Target, a DUF1311 domain-containing protein from Synechococcus sp. HK01-R: MRQLLIVGALALVPQPAAAQPARIQCPGATTPQMRYCAAKSWEQSDAQLRQKVGKRLMEQWHEATKALCSYAYAPYKDGTIYPQMVVGCDDRLNRALLKEFRRRASP

Starting binder, a nanobody (VHH): QVQLQESGGGLVQAGGSLRLSCAASGSPISDDDMTWYRQAPGKQREWVATMFRRGYLVYASSVEGRFTLSRDNAKNTVYLQMNSLKPEDTAVYYCNLDKAGLDYWGQGTQVTVSS

The two are predicted to dock like this:
């Protein structure tokens, strides 16, 4: 974006710094930020589960939780935030399952 | 400067197929989230599908089973394969790139499905 600058006798206006891609503090405040942050959190929980669960069970788990989360958030399918709602739901379910594995292993 | 260009739209009979492309320039897309939206005349813009950068795919119920997202990082391009097209799919299709929380938009490509 470029602002129109009106220069009278003098005024050099420094060009505002060219926008660098935002460095996001999660969970974010805007739709793109929330979408990015939800996906990042899911990537972490998905990777952790895959270390503990065999491929076949993990595929069944992911298919089921994605379907259930899509169902649970179906009233919001017209909205732009639906993708992050679904991936966020899947992430929270992953983390609930990870808690069960920690309970099993905790001294 | 990141720029997106959609292509592959056109006129097709109901039951037919089209493949939309969203080609990005100015930055690699391998770590970006890509979303397709569509807008029919007189209607609100509608979310169609999202591919998160690690391959988590979410589709609107109206297109699930018929539309498929894919990504070719070497060509810096995302595709929307649209099968079993219906007249209700008629719209301008827009691709959106979410680069670490910053949106970029293409200009759109027209898809028209005749009955």
């Amino acid at each position: 974006m470029r602002q129109l600058l009106i220069v009278g006798a003098l005024a050099l206006v420094p060009q505002p710094a060219a926008a660098q891609p935002a460095r996001i503090q999660c969970p974010g405040a805007t739709t793109p930020q929330m979408r990015y942050c939800a996906a990042k959190s899911w990537e972490q929980s998905d990777a952790q589960l895959r270390q503990k669960v065999g491929k076949r069970l993990m595929e069944q788990w992911h298919e089921a939780t994605k379907a259930l989360c899509s169902y649970a958030y179906a009233p919001y399918k017209d909205g732009t935030i639906y993708p992050q709602m679904v991936v966020g739901c899947d992430d929270r379910l992953n983390r609930a399952l990870l808690k069960e594995f920690r309970r099993r292993a905790s001294p | 400067q990141v720029q997106l260009q959609e292509s592959g739209g056109g006129l097709v009979q109901a039951g037919g197929s089209l493949r939309l492309s969203c080609a990005a320039s100015g930055s690699p897309i391998s770590d970006d989230d890509m979303t397709w939206y569509r807008q029919a005349p007189g209607k609100q813009r509608e979310w169609v599908a999202t591919m998160f950068r690690r391959g988590y795919l979410v589709y609107a119920s109206s297109v699930e089973g018929r539309f498929t997202l894919s990504r070719d990082n070497a060509k810096n391009t995302v595709y929307l394969q649209m099968n079993s097209l219906k007249p209700e799919d008629t719209a301008v299709y827009y691709c959106n790139l979410d680069k670490a929380g910053l949106d970029y938009w293409g200009q759109g490509t027209q898809v028209t499905v005749s009955s």

The site lay mostly on helices. At its centre, binder F52 rested against target R35, A39, P83 and V87, while binder W47, T50 and V58 covered target Y82 and P83. Charged contacts flanked this largely nonpolar patch: binder R53 and R54 in CDR2 formed salt bridges with target E43, and binder D98 and D103 in CDR3 did so with target R35.

Every structure and outcome described here was computed, and none was measured. Residues are numbered sequentially along each chain, not by an antibody scheme. All mutations were in the binder, and each trial was built on and compared with the current lead, initially the starting design.

## Trial 1: All three CDRs

P28->D + L57->I + D98->E + A100->N lowered predicted affinity. The variant could not be placed reliably, so its contacts were unknown. Binder D98 had lain against target P32 and paired with target R35. The longer glutamate may have fitted that spot less well, although any of the four mutations could have contributed.

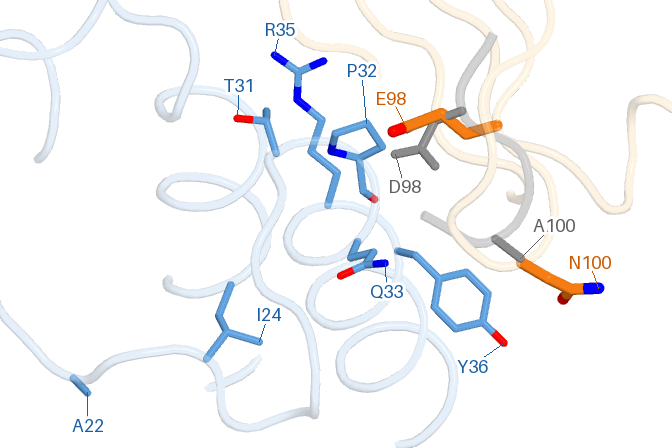
D98->E and A100->N near target P32, R35 and Y36, with old side chains in gray, new ones in orange and target residues in blue. Here and below, any dashes link polar atoms that lie close in one sampled model; a bond that most other predictions lack is treated as absent in the text.

## Trial 2: CDR2 and CDR3

Predicted affinity was much lower with F52->Y + R54->L + G101->F + D103->N. No dependable pose emerged. The set removed charges that had paired with target E43 and R35, and added a hydroxyl to binder F52 in mostly nonpolar surroundings, all plausible costs.

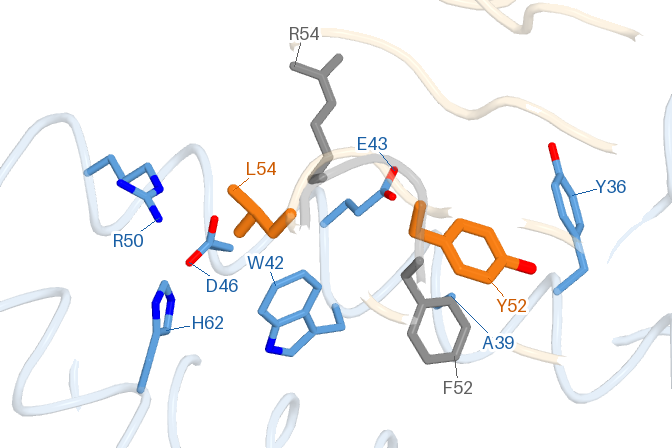
F52->Y and R54->L near target Y36, A39, W42 and E43.

## Trial 3: Two aromatic positions

F52->W + Y59->K was expected to hurt binding, and the starting design remained the current lead. Binder Y59 had only grazed target Y82, whereas binder F52 sat in the middle of the site. Tryptophan may have been too bulky there, but the variant's placement was too uncertain to tell.

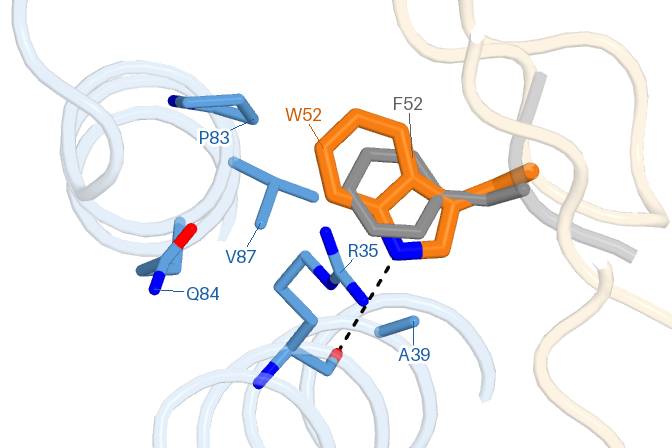
F52->W among target R35, A39, P83 and V87.

## Trial 4: The CDR2 arginines

R53->N + R54->W raised predicted affinity, and the variant became the current lead. Both arginines had formed salt bridges with target E43. Binder N53 now hydrogen-bonded to that glutamate, while binder W54 lay against target A39, W42, E43 and V87. An indole can bury a broad nonpolar surface, which may have been worth more than salt bridges competing with water, though the two mutations were not tested separately.

Elsewhere, binder V58 reached target P83, binder S61 hydrogen-bonded to target D78, and binder E64 paired with target K77. Binder Y56 lost its packing against target W42, H62 and D90 but kept its hydrogen bond to the last.

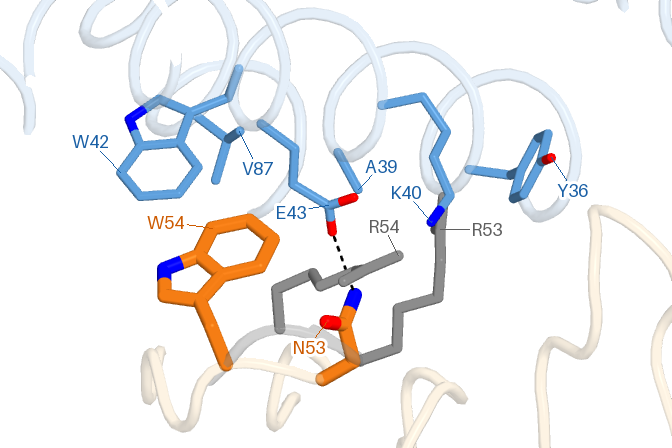
R53->N and R54->W beside target A39, W42, E43 and V87.

## Trial 5: CDR1 and CDR3

With D33->W + A100->V, predicted affinity fell sharply. Binder D33 had skimmed target R35, Y36 and A39, and binder A100 had rested on target Y36. Both replacements added bulk facing the same helix, so crowding was a possible cause, although there was no trustworthy pose to confirm it.

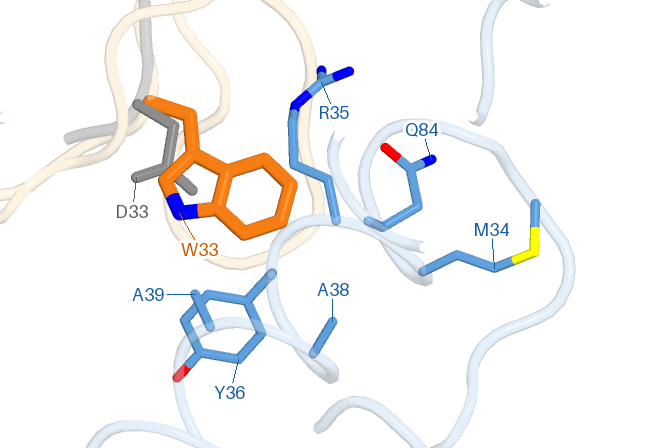
D33->W laid onto the earlier design's pose, near target R35, Y36 and A39.

## Trial 6: Two pairs of positions

Y56->M + L57->A + D98->Y + A100->V was expected to hurt considerably, and the variant's position on the target was unresolved. Methionine lacked the ring that binder Y56 had set against target K66, V86 and V87, and tyrosine could not reproduce the salt bridge from binder D98 to target R35. Their separate effects were unknown.

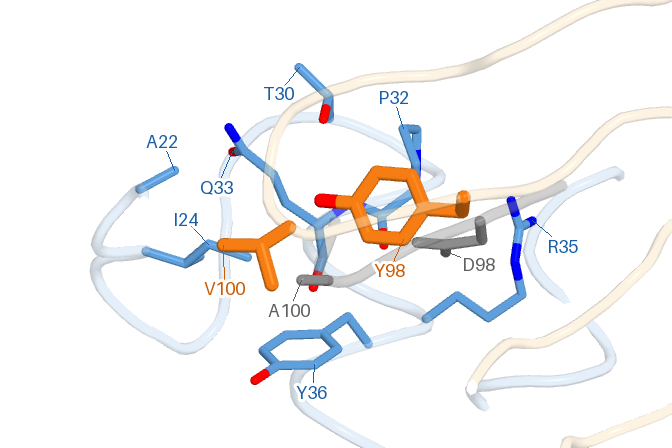
D98->Y and A100->V laid onto the earlier design's pose, near target P32, R35 and Y36.

## Trial 7: Revisiting positions 53 and 54

N53->S + W54->R + D98->E + A100->S gave lower predicted affinity. In a shifted pose, binder S53 kept the hydrogen bond to target E43. Binder R54 touched target W42 and paired with target D46, but no longer covered target A39 or V87.

Binder E98 lay against target Y36 instead of target P32 and R35, and binder N96 and D103 also lost their links to that arginine. Binder D33 came close to the like-charged target E43. The new salt bridge apparently did not repay these changes.

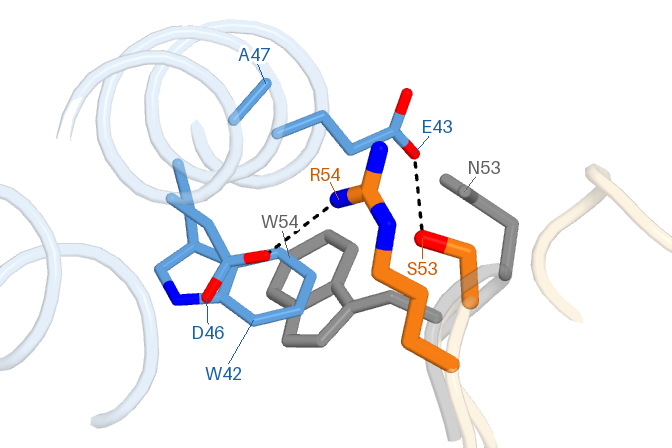
W54->R and N53->S near target W42, E43 and D46, with the old binder laid onto the new pose.

## Trial 8: Four conservative swaps

Predicted affinity dropped steeply with N53->S + Y56->F + L57->I + D98->E. No reliable complex was available to explain why. Phenylalanine could not keep the hydrogen bond from binder Y56 to target D90, but its effect was not isolated. D98->E had now appeared in three unfavorable sets, which made it a suspect without proving anything.

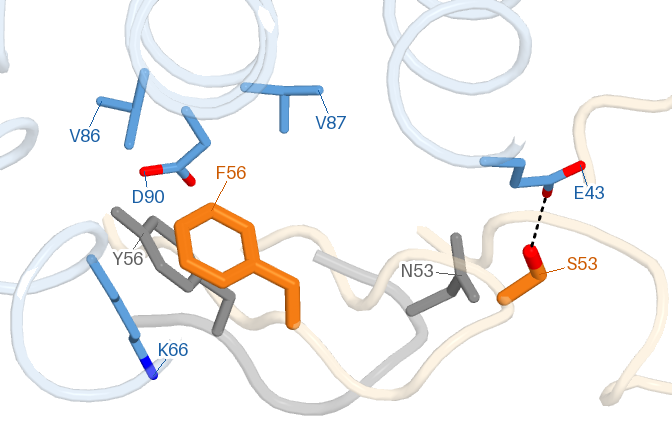
Y56->F and N53->S near target E43, K66, V86, V87 and D90.

## Trial 9: Glycine in, glycine out

F52->G + G101->S was expected to hurt badly, and it left the binding pose uncertain. Binder G101 had made only glancing contacts, whereas binder F52 had covered target A39, P83 and V87. Removing that ring probably left a central gap, and glycine may also have loosened CDR2.

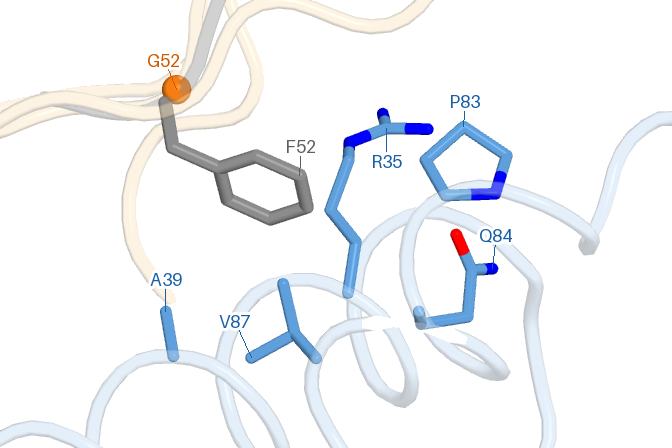
F52->G laid onto the earlier design's pose, among target R35, A39, P83 and V87.

## Trial 10: Across the three loops

D31->E + D33->I + Y56->F + L102->V gave much higher predicted affinity, and all four mutations were carried into the current lead. Where binder D33 had only brushed the surface, I33 packed against target R35, whose long side chain offers nonpolar surface as well as charge. Binder F56 stayed on target K66, V86 and V87 without the hydrogen bond to target D90, so that bond appeared dispensable here.

Contacts around target R35 were rearranged. It gained a hydrogen bond from binder T35, lost one from binder N96, and no longer packed against binder F52 or D98. Binder V102 lightly touched target P32, and binder E31 approached target E43, a like-charge pairing unlikely to be favorable. No single mutation could be given the credit.

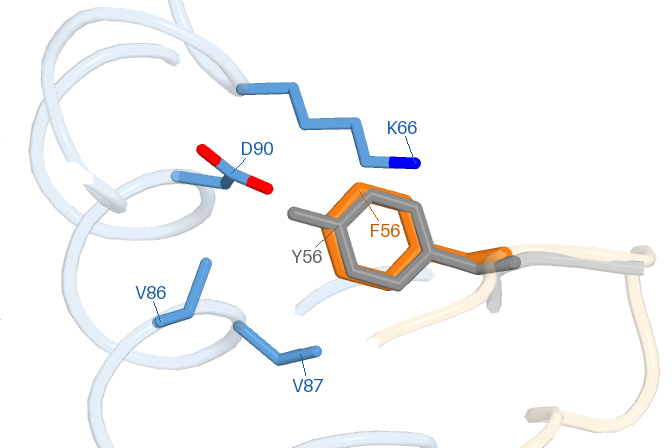
Y56->F beside target K66, V86, V87 and D90.

## Trial 11: Along CDR2

After T50->S + W54->F + F56->E + Y59->Q, predicted affinity was far lower, and the variant had no well-defined pose. The set shrank the side chains at binder positions 50 and 54, both in contact with the target. It also put a carboxylate where binder F56 had met target V86 and V87. Burying that charge could have been costly, even with target K66 nearby.

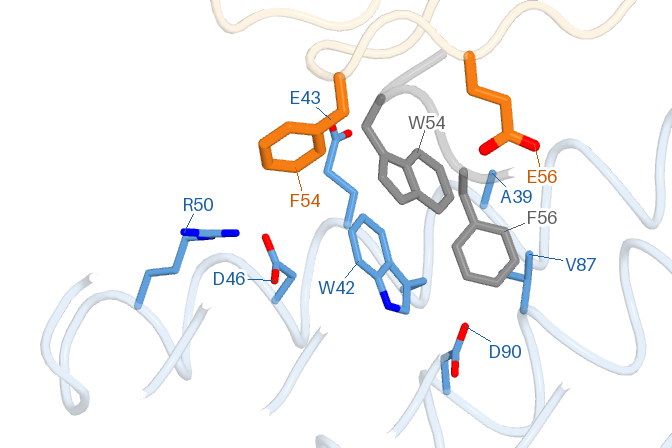
W54->F and F56->E near target A39, W42, E43, V87 and D90.

## Trial 12: Neighbors in CDR3

G101->D + V102->P was expected to hurt greatly. The pose moved: binder D101 grazed target P21 and A22 instead of target P32, Q33 and Y36, and binder P102 made no lasting contact. Binder D98 regained its salt bridge with target R35, but binder T35 lost its hydrogen bond there and binder W47 left target D78. Removing glycine and adding proline both restrict a backbone, so the loop may have been forced out of shape.

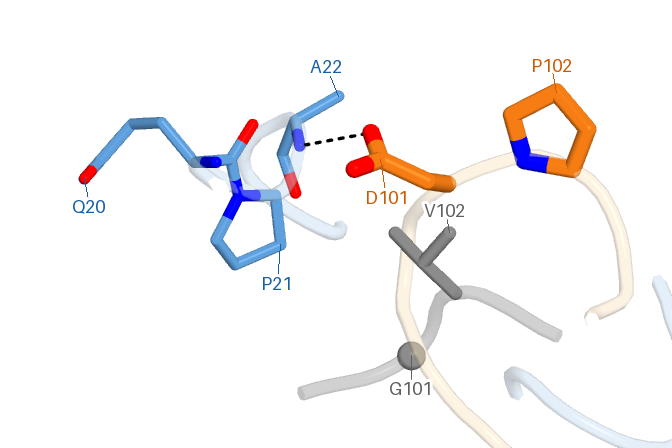
G101->D and V102->P near target Q20, P21 and A22, with the old binder laid onto the new pose.

## Trial 13: Positions 98 and 101

D98->I + G101->R made predicted affinity much lower. Binder I98 kept the contact with target P32 and added target Y36. Binder R101 reached target R23, I24 and Y36, hydrogen-bonding to the backbone of target I24. These gains did not explain the result. Across the interface, however, binder W47 left target D78 and binder L57 lost its backbone hydrogen bond to target K66, suggesting that contacts at one edge came at the expense of the other.

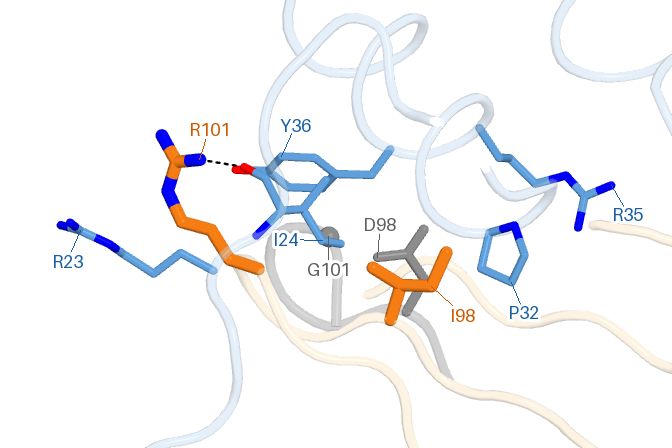
G101->R and D98->I near target R23, I24, P32 and Y36, with the old binder laid onto the new pose.

## Trial 14: Four CDR2 side chains

A large fall in predicted affinity followed F52->T + F56->G + L57->V + Y59->M. The new contacts could not be established. Binder F52 and F56 had together covered target A39, K66, P83, V86 and V87, and threonine and glycine were probably too small to replace them.

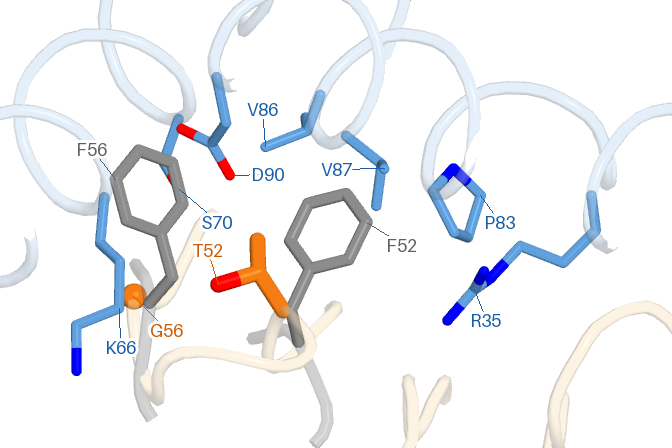
F52->T and F56->G near target K66, P83, V86 and V87.

## Trial 15: Positions 56 and 57

F56->I + L57->Q was expected to hurt substantially. Binder Q57 kept the hydrogen bond to target K66, which used the binder's backbone. Binder I56 touched target W42 and K66 but gave up target V86 and V87, although binder V58 picked up target V86. A branched side chain seemed a poor substitute for a flat ring, though the glutamine may have contributed too.

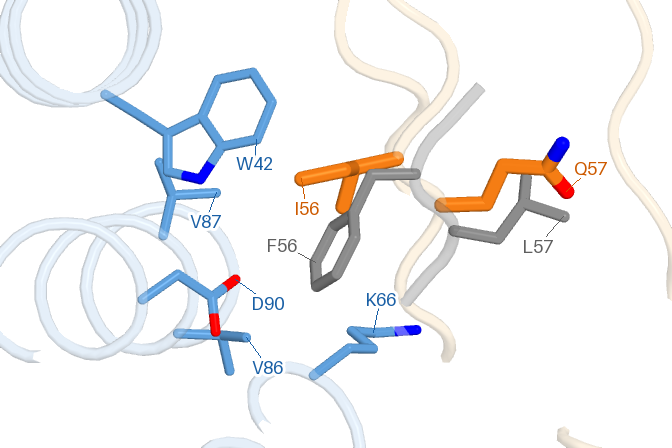
F56->I and L57->Q beside target W42, K66, V86 and V87.

## Trial 16: Positions 33 and 101

Predicted affinity was far lower for I33->D + G101->L, and no credible pose was obtained. The reversion removed the isoleucine that had lain against target R35, while leucine added bulk where binder G101 had skirted target P32, Q33 and Y36. Either could have been responsible.

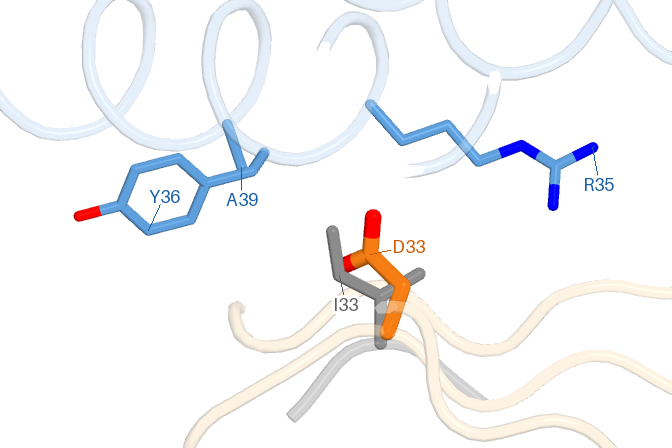
I33->D laid onto the earlier design's pose, near target R35, Y36 and A39.

## Trial 17: Position 58 and CDR3

V58->D + G101->R + V102->L + D103->F was expected to hurt severely, so the current lead stood. The variant could not be positioned with any certainty. Aspartate probably suited target Y82 and P83 less well than binder V58 had, and three larger residues in a row may have disturbed CDR3 beside target P32.

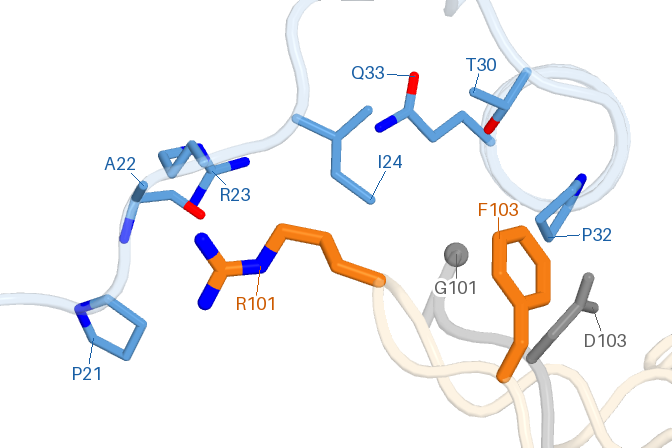
G101->R and D103->F laid onto the earlier design's pose, near target R23, I24, P32 and Q33.

## What the predictions favored

The best design came from trial 10 and had much higher predicted affinity than the start. It carried D31->E + D33->I + R53->N + R54->W + Y56->F + L102->V.

Its sequence: QVQLQESGGGLVQAGGSLRLSCAASGSPISEDIMTWYRQAPGKQREWVATMFNWGFLVYASSVEGRFTLSRDNAKNTVYLQMNSLKPEDTAVYYCNLDKAGVDYWGQGTQVTVSS

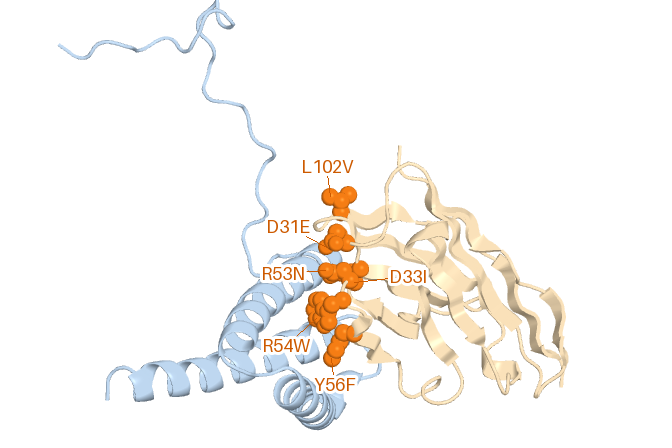
The whole final complex, with the target in pale blue, the binder in pale orange and side chains that differ from the start as orange spheres.

The predictions favored an aromatic CDR2 face, with binder F52, W54 and F56 surrounding target V87 and extending over target A39, W42, P83 and V86. Binder W47, T50 and V58 continued this packing around target Y82 and P83. Every set that replaced binder F52 fared worse, even with another aromatic, and position 56 appeared to need a ring but not a hydroxyl.

Polar contacts bordered this core: binder N53 with target E43, the binder L57 backbone with target K66, and binder S61 and E64 with target D78 and K77. At target R35, the favored design used nonpolar packing from binder I33 and hydrogen bonds from binder T35 and Y37 in place of the original salt bridges. In CDR3, binder D98 and D103 rested on target P32, and the small binder A100 on target Y36.

The predictions argued against shrinking the CDR2 aromatics, putting acids at binder positions 56 or 58, and replacing binder D98, A100 or G101, even where that added contacts. Because mutations always came in groups, each of these preferences remained an inference.